# Substitutions in a minibinder against a Rhizobium Aha1 family protein

The starting design was a 92-residue minibinder that paired its fourth strand with a strand of the target, a putative Activator of Hsp90 ATPase 1 family protein from Rhizobium.

Target sequence: MNSDQLHTLVPSEIRMVRVFAATPEVIFKAWTDPEIMVEWMGPKGFRCVPDKLELRVGGAHRACLISPDGENHWVAGRYLEIDPPSRLRFTHHWEQSDGGISPETIVTVDLVALGGSTEMTFHQGPFSSEASRDGHTGGWQQTFERLALLLERQIEKDR

Starting binder: MVRIRGRVDGREVEVEERIEPDEDDPDYVARVYTVYLADGTIRVGVLRGRADEIPDDVRDAFAAVRRAVEAGSPEVEARARALADAVVAARR

The predicted pose of the binder on its target:
């Protein structure tokens, strides 16, 4: 095995740690309730239209993320682990216009209580390229800002 | 925006502070702290409050991350965790 092959075989992954102003139970529900998911899932300006959310191990998830210019981006996969309120794992791919799918990755969401807040650790991988990982990183950063704002609105309503 | 880049063992590290004003009250802001660690982990912390006030603990912890990034110090991760702790403490 030469050095080029060794570098090519090292997987590219996202690991992002963020604190949200809500309990693990609230955040877990935001990830698993389609009525909440529509309010935050997707980069800025995208609209989320859930199709399937079969919340059981082996169950399907599928949603359309509609870009600001009206393009449909279908995301899908299956649940691998469902441990409320602390862990969710699922496969993740994009459906392609030719009927195929993008290379599959695994998303892991870990939620740890931190006083009245939660430390969320988000992991996704392996990516087939650093470009794909970086594009997903940007998308998730914007998506998690929307989640943070949603959760903060809930706190303001309770006052 | 403040953005500082450095390297630890040949891997890029970075810290940034982004300040986003509230749409209704320009004296109220979100301070978004993002630390890109050498192992590829991204730590994000958000503190909301008045634009002209930053808690001493958060200011000091951010400064420590900046110094570690500038120096290429292996302490960047420990300092990033301390910044996250300071942000959480400031919310209380």
């Amino acid at each position: 095995m030469n050095s080029d092959q060794l570098h090519t075989l090292v997987p590219s992954e996202i690991r992002m740690v963020r604190v949200f102003a809500a309990t693990p139970e609230v955040i877990f529900k935001a990830w698993t309730d389609p009525e909440i998911m529509v309010e935050w899932m997707g980069p800025k300006g995208f609209r989320c239209v859930p199709d399937k959310l079969e919340l059981r191990v082996g169950g399907a998830h599928r949603a359309c993320l509609i870009s600001p210019d009206g393009e449909n981006h279908w995301v899908a996969g299956r649940y691998l682990e469902i441990d409320p309120p602390s862990r969710l794992r699922f496969t993740h791919h994009w459906e392609q216009s030719d009927g195929g799918i993008s290379p599959e990755t695994i998303v892991t969401v870990d939620l740890v209580a931190l006083g009245g807040s939660t430390e969320m650790t988000f992991h996704q991988g392996p990516f087939s390229s650093e470009a794909s990982r970086d594009g997903h990183t940007g998308g998730w950063q914007q998506t998690f800002e929307r989640l943070a704002l949603l959760l903060e609105r809930q706190i303001e309503k309770d006052r | 925006m403040v953005r500082i880049r450095g390297r630890v063992d040949g891997r890029e590290v970075e810290v940034e502070e982004r300040i986003e004003p509230d749409e209704d009250d320009p004296d109220y802001v979100a301070r978004v702290y993002t630390v890109y660690l050498a192992d590829g982990t991204i730590r994000v912390g958000v503190l909301r409050g008045r634009a002209d006030e930053i808690p001493d603990d958060v200011r000091d912890a951010f400064a420590a991350v900046r110094r570690a990034v500038e120096a290429g110090s292996p302490e960047v991760e420990a300092r990033a965790r301390a910044l996250a702790d300071a942000v959480v403490a400031a919310r209380r």

Binder Ile42 and Val44 made the backbone hydrogen bonds, to target Arg15 and Val17, while binder Arg43 formed a salt bridge with target Glu119. On one side, the binder's second helix rested Val88 on target Val19 and Leu114. On the other, binder Tyr36 and Arg48 reached Gln141 and Glu152 on a target helix.

All structures and effects on binding described here were computed, not measured. Each trial made one substitution in the working design, the best so far, and was compared with it.

## Trial 1: I42R

I42R was predicted to weaken binding. Binder Ile42 had paired with the target strand and packed on Met16, whereas the arginine variant could not be placed reliably. A charged side chain may be a poor neighbour for that methionine.

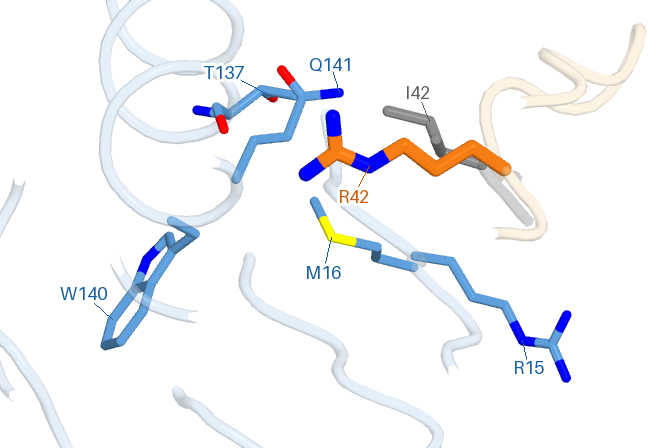
I42R laid onto the earlier pose near target Arg15, Met16 and Gln141, with the old side chain gray, the new one orange and target residues blue. The close-ups each come from a single predicted structure, whose polar contacts are dashed; a bond that most other predictions lack is treated as absent in the text.

## Trial 2: R91Y

With R91Y, in the binder's second helix, predicted binding was weaker. Arg91 had only grazed target Val19, Phe20, Ala21 and Ser117. The tyrosine variant gave no dependable pose, leaving the cause unclear.

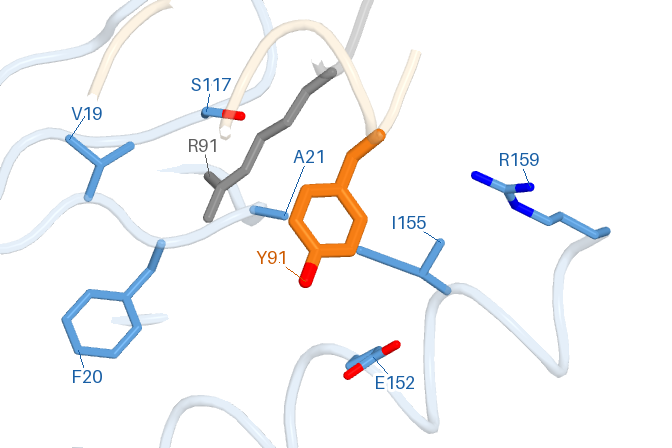
R91Y with target Val19, Ala21, Ser117 and Glu152.

## Trial 3: V44I

V44I weakened the modelled interaction. Binder Val44 had hydrogen-bonded to target Val17 and packed on target Arg18. Isoleucine added just one methylene, yet the complex became uncertain, so no particular clash could be blamed.

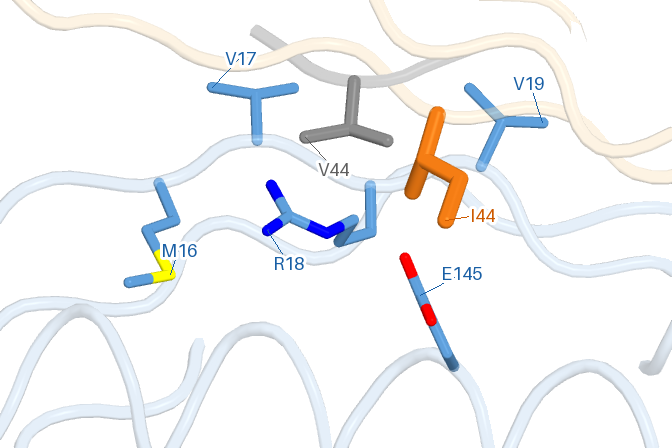
V44I beside target Met16, Val17 and Arg18.

## Trial 4: D85H

D85H was predicted to strengthen binding greatly. Asp85, in the second helix, had made no consistent contact, but histidine packed on target Leu114, and binder Arg91 now lay against target Glu152. A largely neutral ring probably suited the leucine better than a carboxylate did, and removing a negative charge near target Glu119 may also have helped. His85 was carried forward.

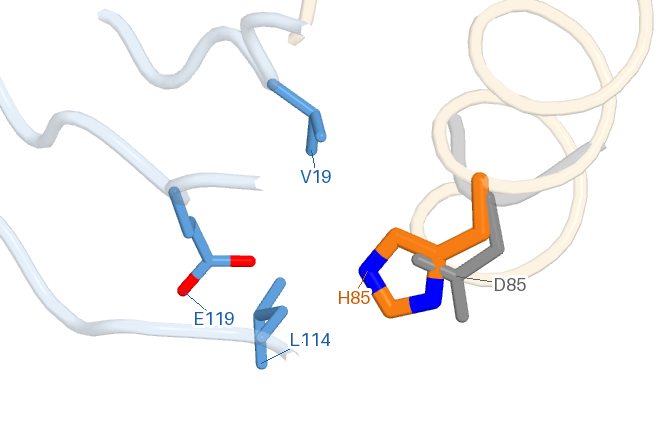
D85H near target Val19, Leu114 and Glu119, with the old binder laid onto the new pose.

## Trial 5: A84I

A84I made predicted binding much weaker. Binder Ala84 had just brushed target Val19, and no credible pose emerged with isoleucine. The helix may have lain too close to the target for a branched side chain here.

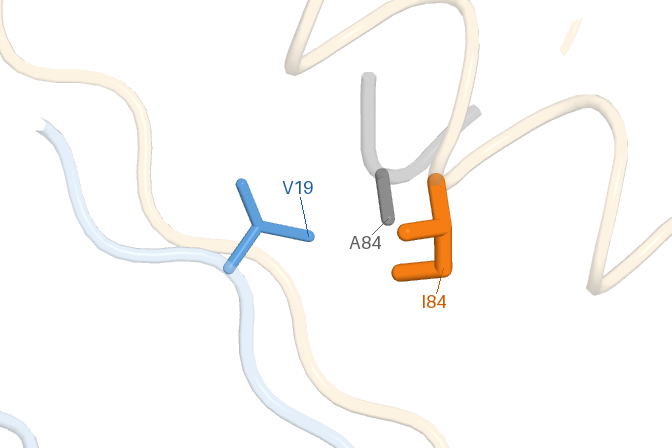
A84I and target Val19.

## Trial 6: V88I

The predicted effect of V88I was negative. Both valine and isoleucine packed on target Val19, so the extra carbon found no new partner. The contacts did not explain the loss, though a snug fit was one possibility.

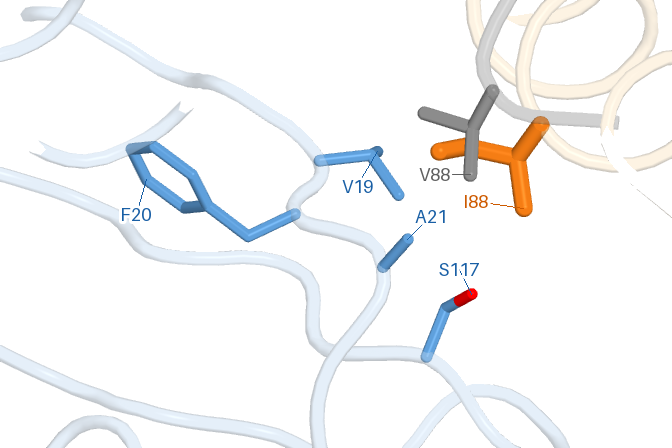
V88I among target Val19, Phe20, Ala21 and Ser117.

## Trial 7: V44F

V44F left predicted binding essentially unchanged. Phenylalanine kept the backbone bond to target Val17 and the packing on Met16 that valine showed in this model, and also reached target Arg18 and Gln141. There was apparently room for a ring, but no net benefit, and valine stayed.

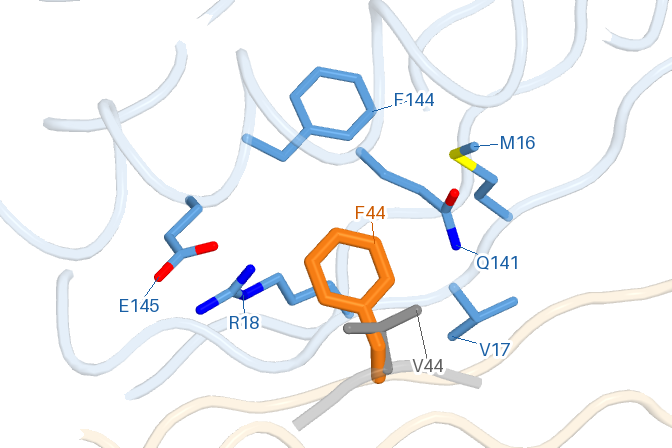
V44F with target Met16, Val17, Arg18 and Gln141.

## Trial 8: R48L

The R48L variant was predicted to bind more weakly. In the working design, binder Arg48 only skimmed target Glu145 and Leu149, while leucine packed on Glu152. Trading a positive charge for a hydrocarbon beside this acidic helix plausibly cost more than the packing returned.

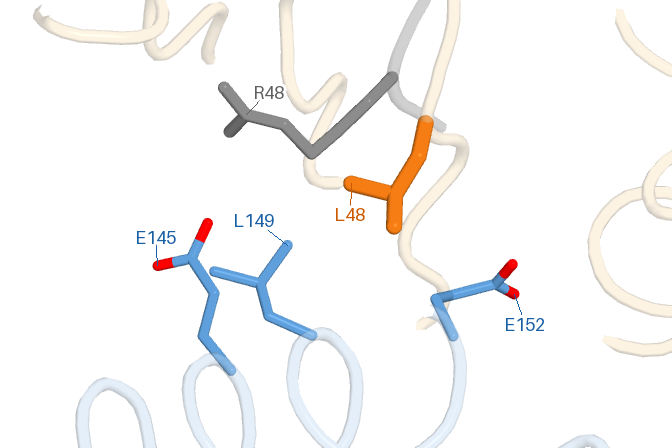
R48L facing target Glu145, Leu149 and Glu152.

## Trial 9: V88W

With V88W the modelled interaction got much weaker. Tryptophan kept valine's contact with target Val19, added Leu114 and hydrogen-bonded to Ser117, but binder Arg91 came off target Glu152. Taken with the isoleucine result, this suggested that extra bulk at position 88 disturbed the seating of the helix.

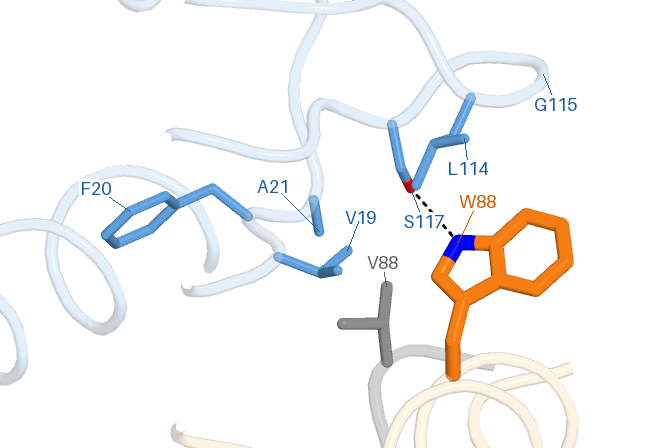
V88W with target Val19, Leu114 and Ser117.

## Trial 10: G45V

G45V strengthened predicted binding. Gly45, in the pairing strand, had no stable target contact, and valine merely brushed target Val19. Binder Val88 shifted from target Val19 to Ser117, and binder Arg91 lost its packing on target Glu152. These contacts hardly explained the gain, but valine favors strand geometry and may have steadied the binder's edge. Val45 joined His85 in the working design.

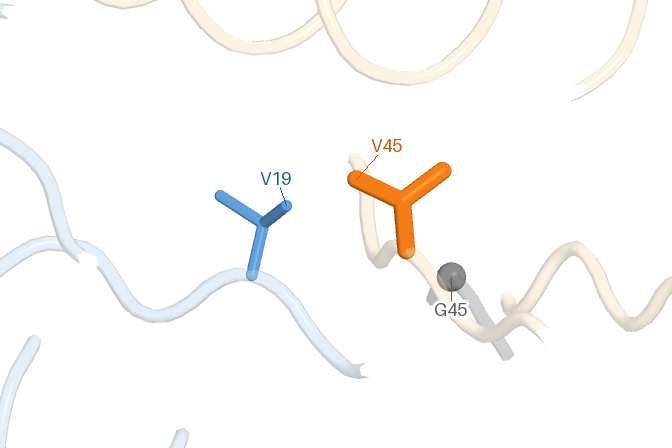
G45V next to target Val19.

## Trial 11: I42Q

I42Q had a strongly negative predicted effect. Glutamine preserved the backbone bonds to target Arg15 and Val17, packed on Met16 and hydrogen-bonded to Gln141. Elsewhere, binder Arg18 and Asp22 gained salt bridges to target Glu145 and Arg153, and binder Ala30 met target Leu149. The added contacts gave no hint of the loss; perhaps stripping water from a polar side chain here was too costly.

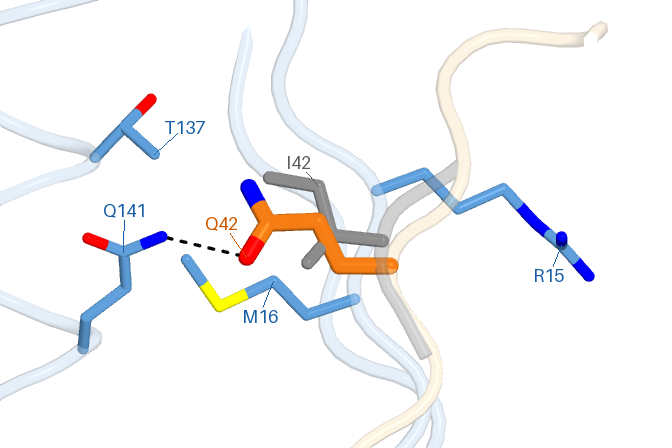
I42Q among target Arg15, Met16, Thr137 and Gln141.

## Trial 12: I42K

Predicted binding was also far weaker with I42K. Lysine retained isoleucine's strand pairing, packed on target Met16 and Gln141, and hydrogen-bonded to the latter. Binder Arg81 gained a salt bridge to target Glu119, and binder Arg91 returned to target Glu152. Arginine, glutamine and lysine had all fared worse than isoleucine, suggesting a preference for a nonpolar, strand-favoring residue.

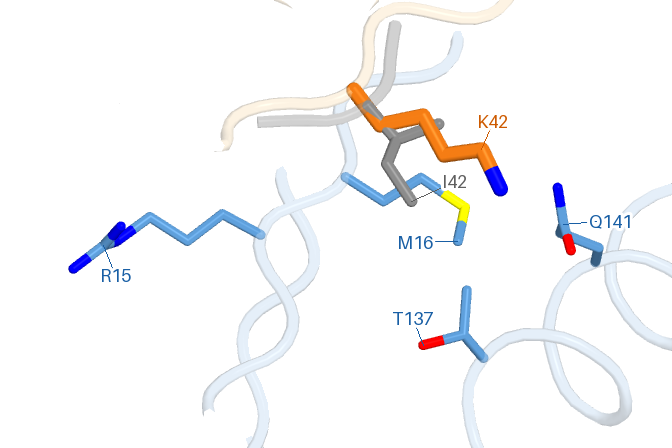
I42K among target Arg15, Met16, Thr137 and Gln141.

## Trial 13: V44D

V44D made no appreciable difference to predicted binding. Aspartate kept valine's packing on target Arg18 and added a salt bridge to it, but lost a backbone bond to target Val19. Binder Arg18 paired with target Glu145, and binder Asp22 and Asp24 with target Arg153, while binder His85 left target Leu114. Gains and losses may have cancelled, and the substitution was not kept.

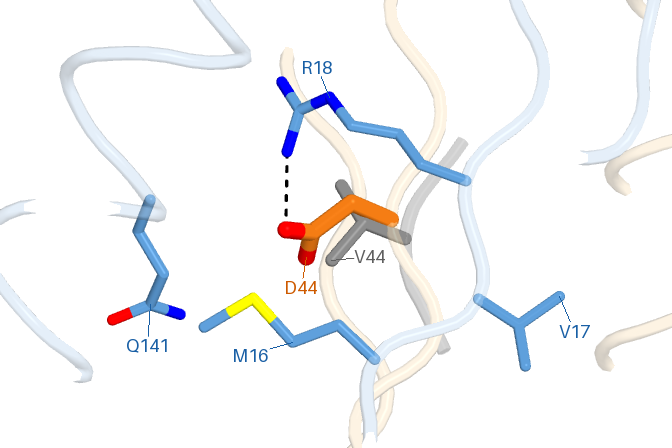
V44D with target Met16, Val17, Arg18 and Gln141.

## Trial 14: R91K

The predicted effect of R91K was neutral. By now binder Arg91 packed on target Ala21, hydrogen-bonded to Ser117 and formed a salt bridge with Glu152. Lysine only lightly touched Ala21 and Glu152, while binder Arg18 gained a bridge to target Glu145. Since tyrosine had done worse earlier, a flexible positive side chain may have mattered more than the exact bonds. Arginine remained.

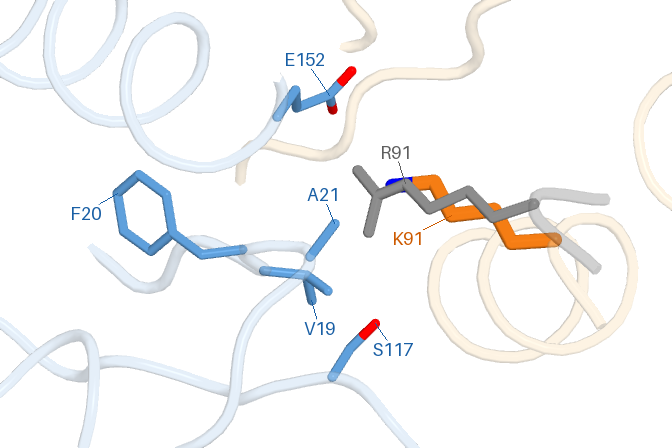
R91K near target Ala21, Ser117 and Glu152.

## Trial 15: R43E

R43E was predicted to weaken binding sharply. Binder Arg43 had lain across target Val17 and formed a salt bridge with Glu119. The glutamate variant had no trustworthy pose, but reversing the charge presumably turned that attraction into repulsion.

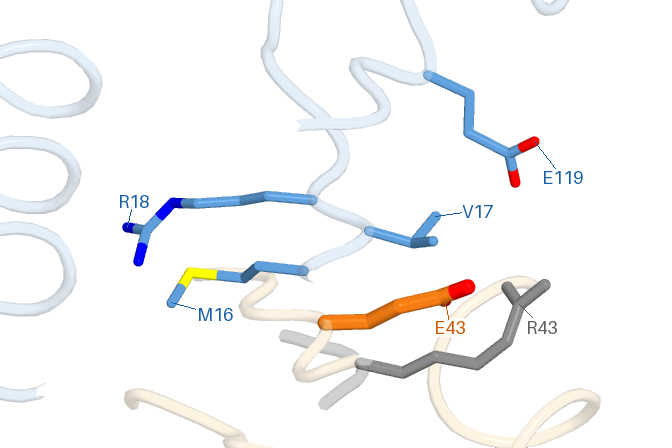
R43E laid onto the earlier pose, near target Val17 and Glu119.

## Trial 16: V44A

The V44A variant was predicted to bind more tightly. Alanine kept the backbone bond to target Val17 and the packing on target Arg18, though not the bond to Val19. Target Glu145 gained a salt bridge from binder Arg18 and packing from binder Val32 and Val46. The binder may have settled closer to the target helix, although size alone could not be the rule, since phenylalanine had been tolerated and isoleucine had not. Ala44 was carried forward.

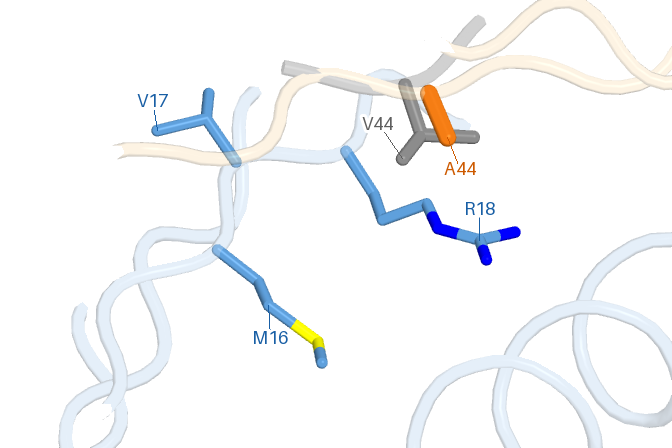
V44A beside target Met16, Val17 and Arg18.

## Trial 17: R43Y

R43Y weakened predicted binding. Tyrosine packed on target Val17 as arginine had, but the salt bridge to Glu119 was gone. Removing the charge cost less than reversing it had, consistent with that ion pair being valuable.

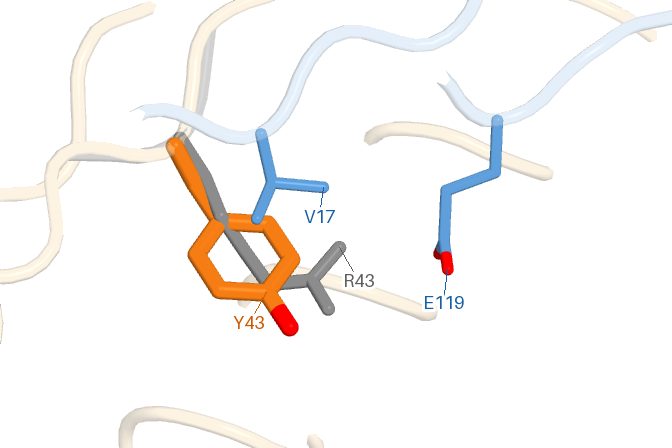
R43Y with target Val17 and Glu119.

## The final design

The best design combined D85H, G45V and V44A. It had a confidently modelled interface and was predicted to bind far more tightly than the start.

Final binder: MVRIRGRVDGREVEVEERIEPDEDDPDYVARVYTVYLADGTIRAVVLRGRADEIPDDVRDAFAAVRRAVEAGSPEVEARARALAHAVVAARR

Neither His85 nor Val45 made a firm target contact in this model, so their benefits may have been partly indirect.

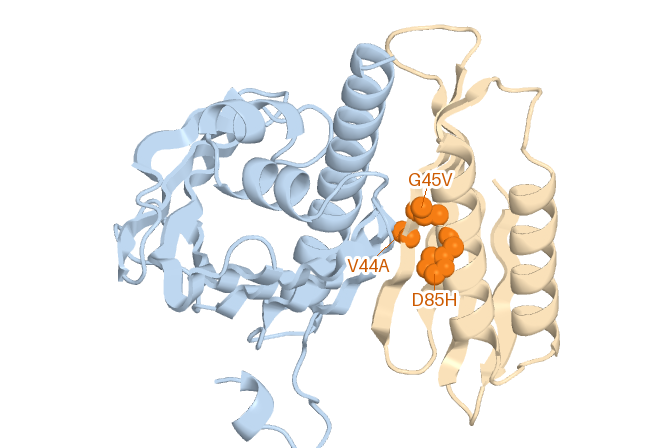
The final complex, with the target pale blue, the binder pale orange and the changed side chains as orange spheres.

## What this target wants from a binder

The predictions favored a binder strand paired with target Arg15 and Val17. Along it, they preferred nonpolar Ile42 against target Met16, positive Arg43 reaching target Glu119, alanine at position 44 and valine over glycine at 45.

In the binder's second helix, they favored compact Ala84 and Val88 over target Val19, and histidine over aspartate at position 85. Facing the acidic target helix, positive side chains did best, with arginine at 48 and arginine or lysine at 91. Binder Ala30, Val32 and Val46 also packed on that helix, though they were never varied.

The models argued against long polar side chains at binder position 42, losing or reversing the charge at 43, isoleucine at 44, added bulk at 84 or 88, leucine at 48 and tyrosine at 91. Extra contacts alone were a poor guide to stronger predicted binding.